# A nanobody against a strand and helix of an IS110 transposase

The target, an IS110 family transposase sequence from Rhodobacterales: MNTVSPERVIGIDVSRDWLDIHCLPGGERFRLPNAPEGHAQAVTMARRQGALVCFEATGGQEWRLWAALDAAEIVTRQLPPAQIKAFAASRGTRAKTDRIDAELIARFMVFRPDAGRSHPAGKVRGLRA

The starting binder, a 125-residue nanobody: QVQLVETGGGLVQAGGSLRLSCAASGRTSRINTMAWFRQAPGTEREFVALINRGGSTDYADSVKGRFVISRDNDKNMAYLQMNSLKSEDTAIYYCGANFLVGDSPLTSRDYYLYWGQGTQVTVSS

Predicted complex (target, then binder):
């Protein structure tokens, strides 16, 4: 178990139709459909990079992606939007925009490696193992 | 699902030309980027060229000016015209495909979900 920041992070800004993706440390940016084919691509990218995948709580739009990542045993974090906004303000970017984007999500995860929560099914899976 | 099949490989003399084809079948309507990678013995699969649905292209420095990628969206085909071939171009050439992505170059093999079986290109002196 690593006790400090993950070496590779994929931040995902989830919307109804799209996944906007920011990879760290490389800074690569992508867009995928929020659909099974996009979820499969995200799983492949995360596995190949050995990356932790994170996204903000969106009230349901992230659930299918999250389930796909968890089924593939990708380490995930669902992050609280309020903490991400506070992080943005502390970096001197506050009040410029209300939007949380994929880069901000990824950088917050690096800043707060213990933030967020794991997938509920993964929690049960860990107890049974 | 998407299936990719490469054709057009073979043996060619240095300075010669070959044209590779990649046929995509299955659920192809959402493919955005098609690309060619290659792998020589003892090396990792390396980027050669890519083309997105809108026709934008990118090339590895080692093939710029010699290779031309094109695609036919209606036929779900991508082509790689390889001119002025050199012995160092000898490799298995793989076609790769992925779904739409933004403004970052898609030159890492990690960005491709689907792959063909590959076609051998051998350049003799």
């Amino acid at each position: 178990m690593n006790t400090v920041s993950p070496e590779r992070v994929i931040g995902i800004d989830v919307s109804r139709d799209w996944l906007d993706i920011h990879c760290l440390p490389g800074g690569e940016r992508f867009r995928l459909p929020n659909a099974p084919e996009g979820h499969a691509q995200a799983v492949t990218m995360a596995r190949r990079q050995g990356a932790l995948v994170c996204f903000e709580a969106t009230g349901g739009q992230e659930w299918r992606l999250w389930a796909a990542l968890d089924a593939a045993e990708i380490v995930t974090r669902q992050l609280p939007p309020a903490q991400i906004k506070a992080f943005a303000a502390s970096r001197g970017t506050r009040a410029k925009t209300d939007r949380i984007d994929a880069e901000l999500i990824a950088r917050f995860m690096v800043f707060r490696p213990d933030a967020g929560r794991s997938h509920p099914a993964g929690k049960v899976r860990g107890l049974r193992a | 699902q998407v299936q990719l099949v490469e054709t057009g490989g073979g043996l060619v003399q240095a300075g010669g030309s070959l044209r590779l084809s990649c046929a995509a079948s299955g659920r192809t309507s959402r493919i955005n980027t098609m690309a060619w990678f290659r792998q020589a013995p003892g090396t990792e699969r390396e980027f050669v060229a890519l083309i997105n649905r809108g026709g934008s292209t990118d090339y590895a420095d080692s093939v710029k000016g010699r290779f031309v990628i094109s695609r036919d969206n209606d036929k779900n085909m991508a082509y790689l015209q390889m001119n002025s071939l050199k012995s160092e171009d000898t490799a298995i050439y793989y076609c790769g495909a992925n779904f739409l992505v933004g403004d970052s170059p898609l030159t890492s093999r990690d960005y491709y979900l689907y792959w063909g079986q590959g076609t051998q290109v051998t350049v003799s002196s």

The site comprised a target strand from Gly27 to Pro33, the loop residue Ala35, and a helical face bearing Glu37, Gln41, Thr44, Met45 and Arg48. All structures and binding effects here were computed, and no binder was made or tested. Numbering is sequential along each chain, without an antibody scheme. Each design was made from and compared with the parent, the best design up to that point.

## CDR3 beside the helix

The first design carried F99Y, in the binder's third complementarity-determining loop (CDR3). The starting nanobody had no reliable placement on the target, so no contacts could be assigned to Phe99. The change was predicted to benefit binding, and the design became the parent. Tyr99 rested against target Glu37 and made a backbone hydrogen bond to Gln41. A ring with a polar tip probably suited this charged surface.

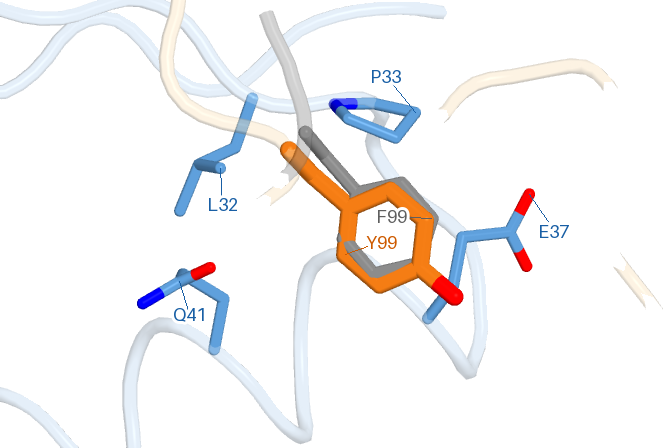
F99Y, with the old side chain in gray, the new one in orange, and target Leu32, Pro33, Glu37 and Gln41 in blue. Each close-up shows one of several predicted models, with close polar atoms joined by dashes; the discussion ignores those that don't recur across predictions.

R109E reversed the charge of a binder residue whose backbone hydrogen-bonded to target Arg48. The design was predicted to be better than its parent and replaced it. Glu109 kept the backbone bond, although Arg30, in the binder's CDR1, lost its salt bridge to target Glu37. No new contact explained the gain, but removing a positive charge near Arg48 may have eased repulsion.

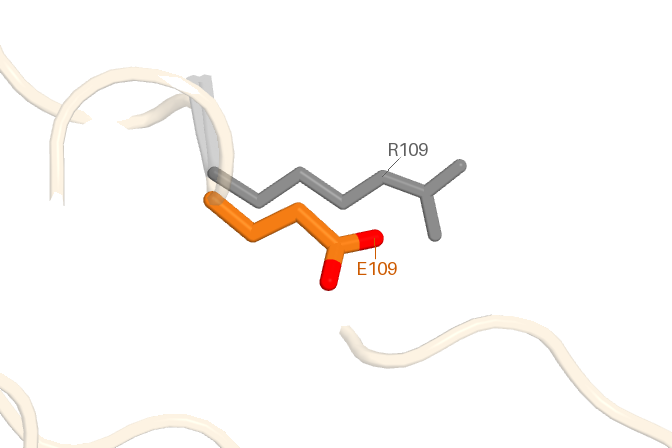
R109E, with no target residue near enough to be drawn.

## The edge of the strand

S104R enlarged a binder serine that lay against target Glu28 and Phe30 and hydrogen-bonded to the backbone of Arg29. The expected effect was weaker binding, and the parent stayed. Arg104 retained only the contact with Glu28. Despite that acidic neighbor, the position seemed to need a small residue able to sit close to the strand.

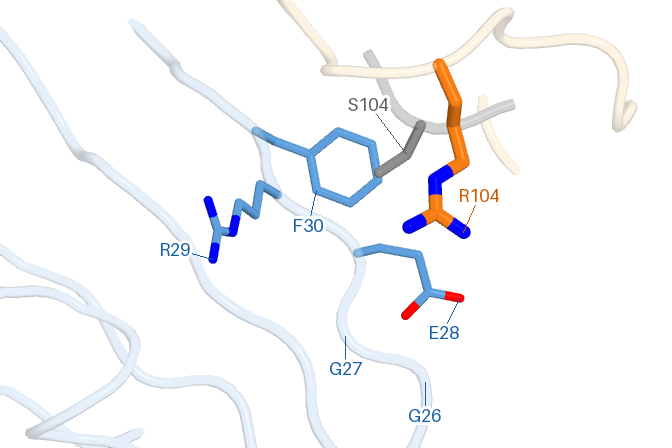
S104R beside target Gly26, Gly27, Glu28, Arg29 and Phe30.

V101S altered a binder residue paired, backbone to backbone, with target Arg31. The change was predicted to help binding and was carried forward. Ser101 kept the pairing and added a hydrogen bond to the Arg31 backbone, while the salt bridge between binder Arg30 and target Glu37 returned. A small polar side chain probably suited the strand's exposed edge better than a branched hydrocarbon.

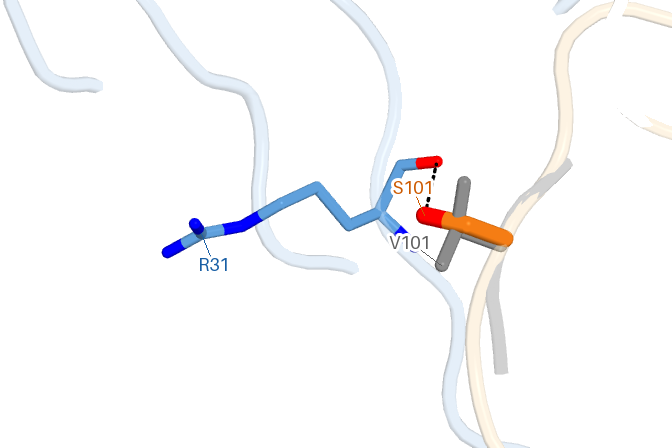
V101S beside target Arg31.

## Around Arg48

D110S removed the charge from a binder aspartate that leaned on target Arg48 and bonded to it through the backbone. The change was predicted to be neutral for binding, and Asp110 was retained. Ser110 made both of the same contacts, suggesting that the carboxylate contributed little.

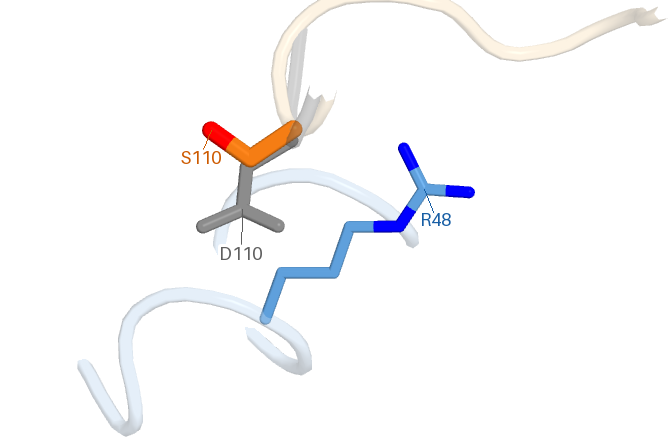
D110S beside target Arg48.

Y112R replaced another binder residue whose backbone hydrogen-bonded to target Arg48. The design was computed to be far worse than the parent and was dropped. It no longer had a dependable position on the target. A positive charge near Arg48 may have been unwelcome, or the tyrosine ring may have supported the loop's shape.

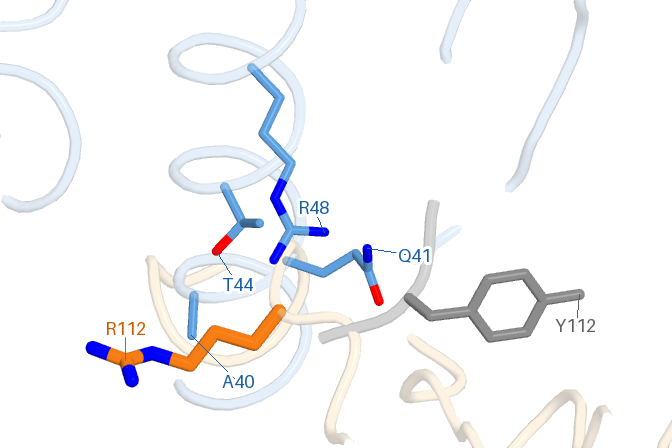
Y112R, laid onto the parent's pose, with target Ala40, Gln41, Thr44 and Arg48.

## Between strand and helix

L100V shortened the binder leucine that nestled among target Phe30, Leu32, Gln41 and Met45. Binding was expected to weaken greatly, so Leu100 stayed. The model could not place this design with confidence. Valine, shorter and branched next to the backbone, probably could not fill the largely hydrophobic patch between strand and helix.

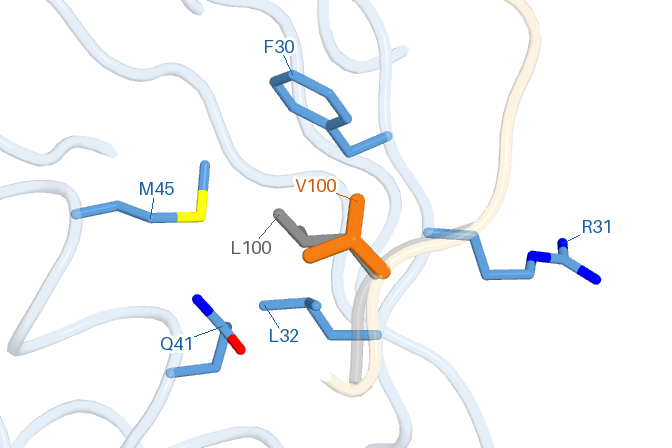
L100V among target Phe30, Arg31, Leu32, Gln41 and Met45.

Y111H changed a binder ring that packed against target Phe30 and Met45, at a position with a backbone hydrogen bond to Gln41. It helped predicted binding, and the design became the parent. His111 gave up Met45, kept the other contacts and gained a hydrogen bond to target Glu28. Binder Ser104 also paired its backbone with target Arg29, while Leu100 lost touch with Met45 and Ser101 lost its extra bond to Arg31. The smaller, polar ring apparently served both the aromatic Phe30 and the acidic Glu28.

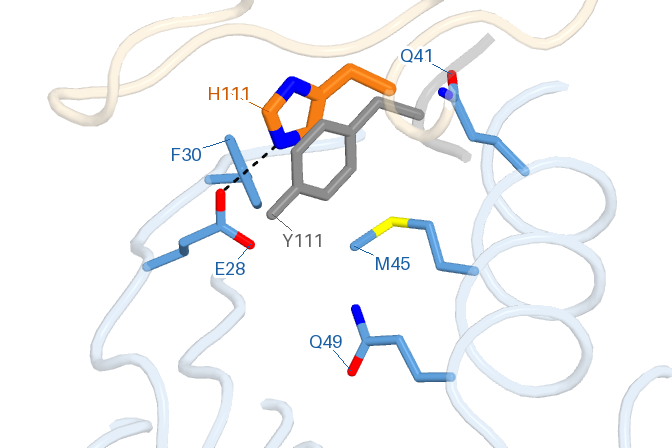
Y111H among target Glu28, Phe30, Gln41, Met45 and Gln49.

H111G removed that ring, which touched target Glu28 and Phe30, leaving only the backbone that had bonded to Gln41. The change was predicted to be highly detrimental and was discarded. No reliable binding arrangement remained. Both tyrosine and histidine had rested on Phe30, so lost packing was a likely cause, perhaps compounded by glycine's flexibility.

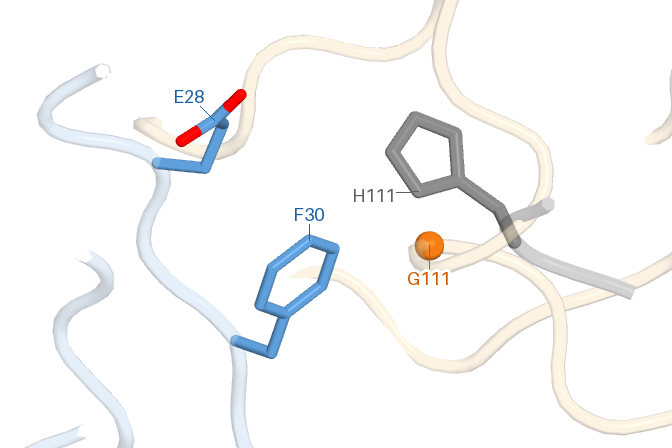
H111G beside target Glu28 and Phe30.

## Opposite Glu37

Y99N put a small amide in place of the binder ring that lay on target Glu37, with its backbone bonded to Gln41. The prediction was far worse than for the parent, which was kept. Asn99 touched Pro33 and Glu37 but lost the Gln41 bond. Elsewhere, binder Leu100 regained Met45, Glu109 formed a salt bridge with Arg48, and Asp110 bonded to Gln41. However, the hydrogen bonds of binder His111 to Glu28 and Tyr112 to Arg48 disappeared, as did the backbone pairing of Ser104 with Arg29. The tyrosine may therefore have helped position the whole loop.

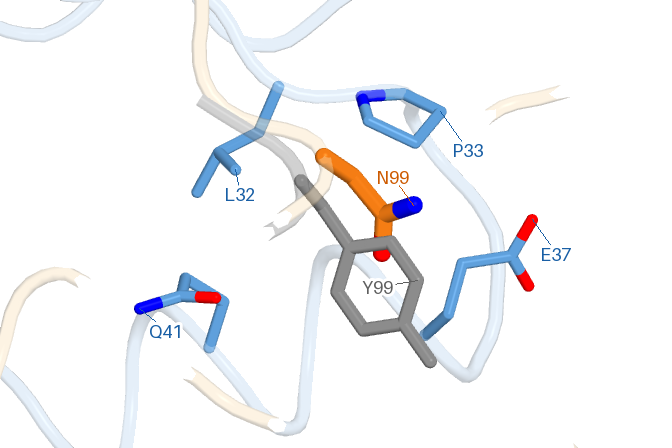
Y99N beside target Leu32, Pro33, Glu37 and Gln41.

Y99K placed a positive charge at the same binder position, where tyrosine contacted target Glu37 and Gln41. Binding was expected to be much weaker, and Tyr99 again stayed. The design had no well-defined pose. A charge complementary to Glu37 was apparently no substitute for the hydroxyl-bearing ring.

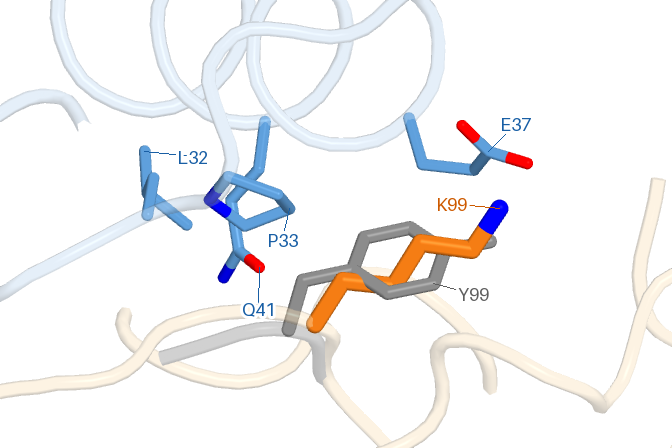
Y99K, laid onto the parent's pose, with target Leu32, Pro33, Glu37 and Gln41.

## Around Phe30 and Arg31

P105M replaced a binder proline that only grazed target Glu28 and Phe30. The change strongly hindered predicted binding and was not kept. Met105 made no persistent contact with the target. So slight a loss of contact did not explain the result, though the long side chain may have disturbed the loop.

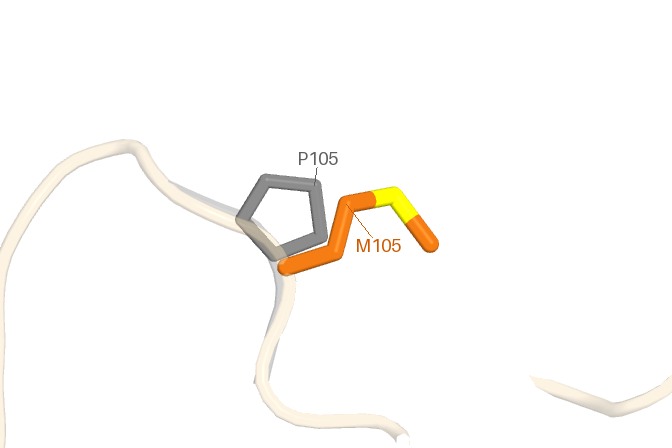
P105M, with no target residue within drawing range.

G102P stiffened the binder where a glycine brushed target Arg29, Phe30 and Arg31. It was predicted to be very detrimental, and Gly102 was retained. Pro102 packed against Phe30 and binder Ser101 against Arg31, but Ser104 lost its Glu28 contact and its hydrogen bonds to Arg29. Proline's restricted backbone probably pulled the next stretch of loop away from the strand.

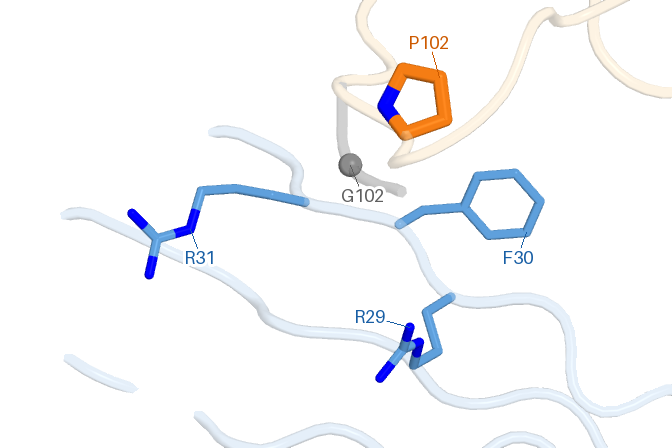
G102P beside target Arg29, Phe30 and Arg31.

L100M substituted a longer, unbranched chain for the binder leucine, which now sat against target Phe30, Leu32 and Gln41. The design was computed to be worse than the parent and was set aside. Met100 kept those partners and reached Met45, and binder Tyr99 gained contact with Pro33. The added contacts did not account for the decline. Taken with valine, the result suggested that leucine's shape mattered beyond its hydrophobicity.

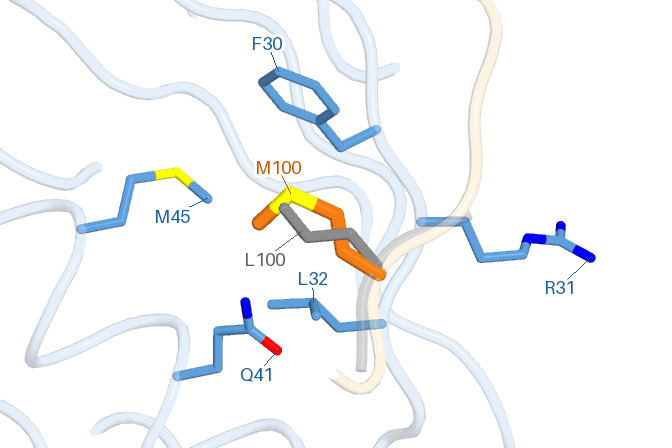
L100M among target Phe30, Arg31, Leu32, Gln41 and Met45.

S101K lengthened and charged the binder residue whose backbone paired with target Arg31. Much weaker binding was expected, so Ser101 stayed. Lys101 preserved that pairing and binder Leu100 regained Met45, but Ser104 lost its backbone pairing with target Arg29. A long, positive side chain beside Arg31 may have unsettled the loop along the strand.

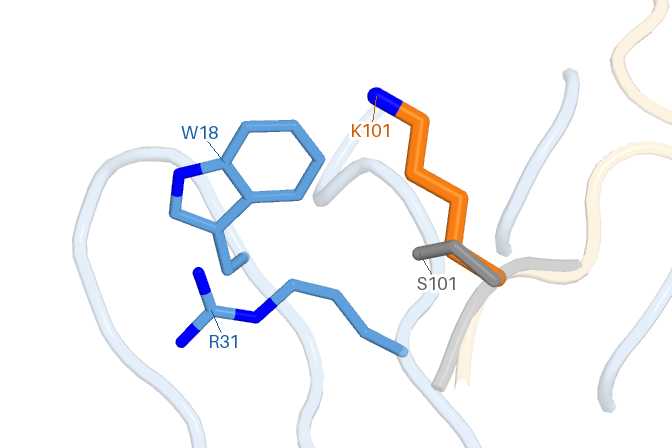
S101K beside target Trp18 and Arg31.

## The rim of the interface

E109Q neutralized a binder glutamate that by now made only glancing contact with target Arg48. The change was neutral for predicted binding, and the parent stood. Gln109 touched Arg48 just as lightly. The earlier gain from R109E therefore probably came from losing arginine rather than from acquiring a negative charge.

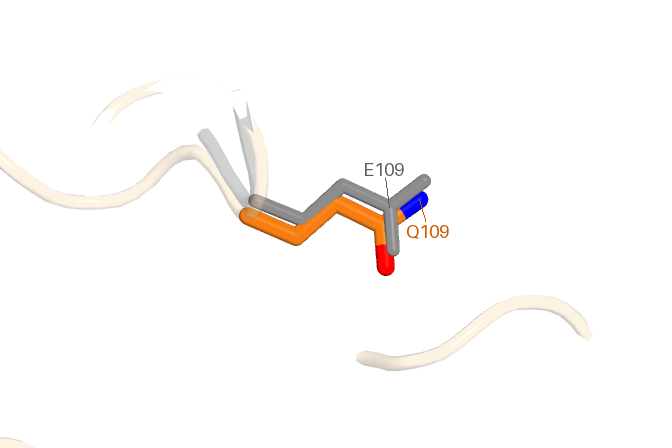
E109Q, with no target residue close enough to appear.

P105A trimmed the binder proline that skimmed target Glu28 and Phe30. Its predicted effect on binding was negligible, and Pro105 remained. Ala105 kept a faint contact with Phe30. Since alanine was tolerated and methionine was not, compactness seemed to matter more here than the proline ring itself.

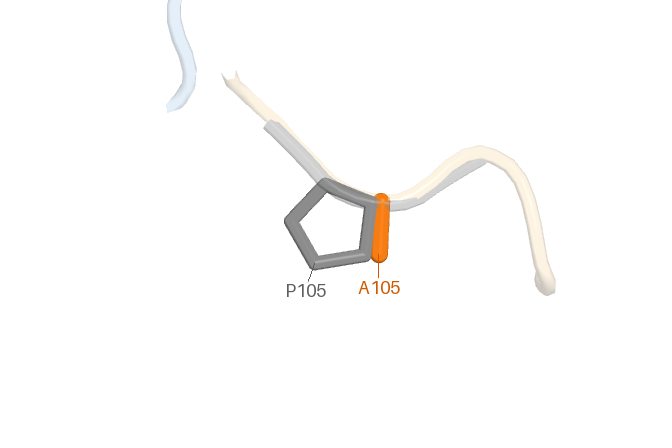
P105A, with no target residue near enough to be shown.

## The assembled interface

The best design overall carried F99Y+V101S+R109E+Y111H. It was predicted to bind far better than the starting nanobody, with a confidently modelled interface.

Its sequence: QVQLVETGGGLVQAGGSLRLSCAASGRTSRINTMAWFRQAPGTEREFVALINRGGSTDYADSVKGRFVISRDNDKNMAYLQMNSLKSEDTAIYYCGANYLSGDSPLTSEDHYLYWGQGTQVTVSS

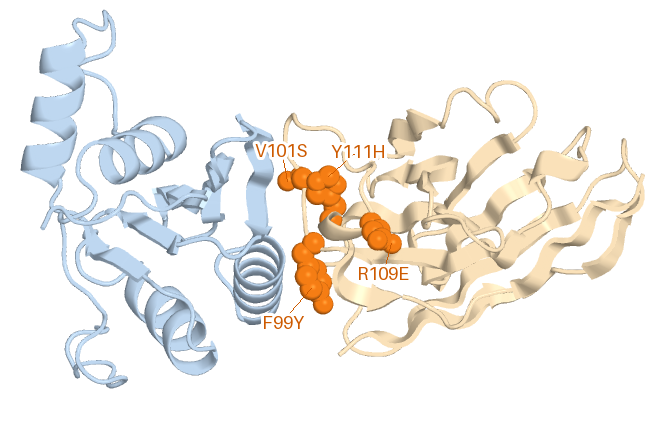
The whole final complex, with the target in pale blue, the binder in pale orange, and side chains that differ from the start as orange spheres.

The predictions favored a CDR3 that paired with the target's strand while packing against its helix. Binder Ser101 bonded backbone to backbone with target Arg31, and Asp103 and Ser104 did so with Arg29. This stretch did best with serines at 101 and 104, glycine at 102 and a compact residue at 105.

Target Phe30 gathered binder Leu100, Ser104, Leu106 and His111. Leucine was the preferred shape at 100, and position 111 favored a ring, ideally one able to bond to target Glu28. On the helix, tyrosine was the best residue tried at binder position 99, against Glu37. Binder Arg30 formed a salt bridge with that same glutamate, Leu113 lay on Gln41 and Thr44, and the backbones of Asp110 and Tyr112 held Arg48. Neither 109 nor 110 needed a negative charge.

The predictions argued against lysine or arginine at binder positions 99, 101, 104, 109 and 112, even beside a target glutamate. They also disfavored proline at 102, methionine at 105, valine or methionine at 100, and loss of the rings at 99, 111 and 112.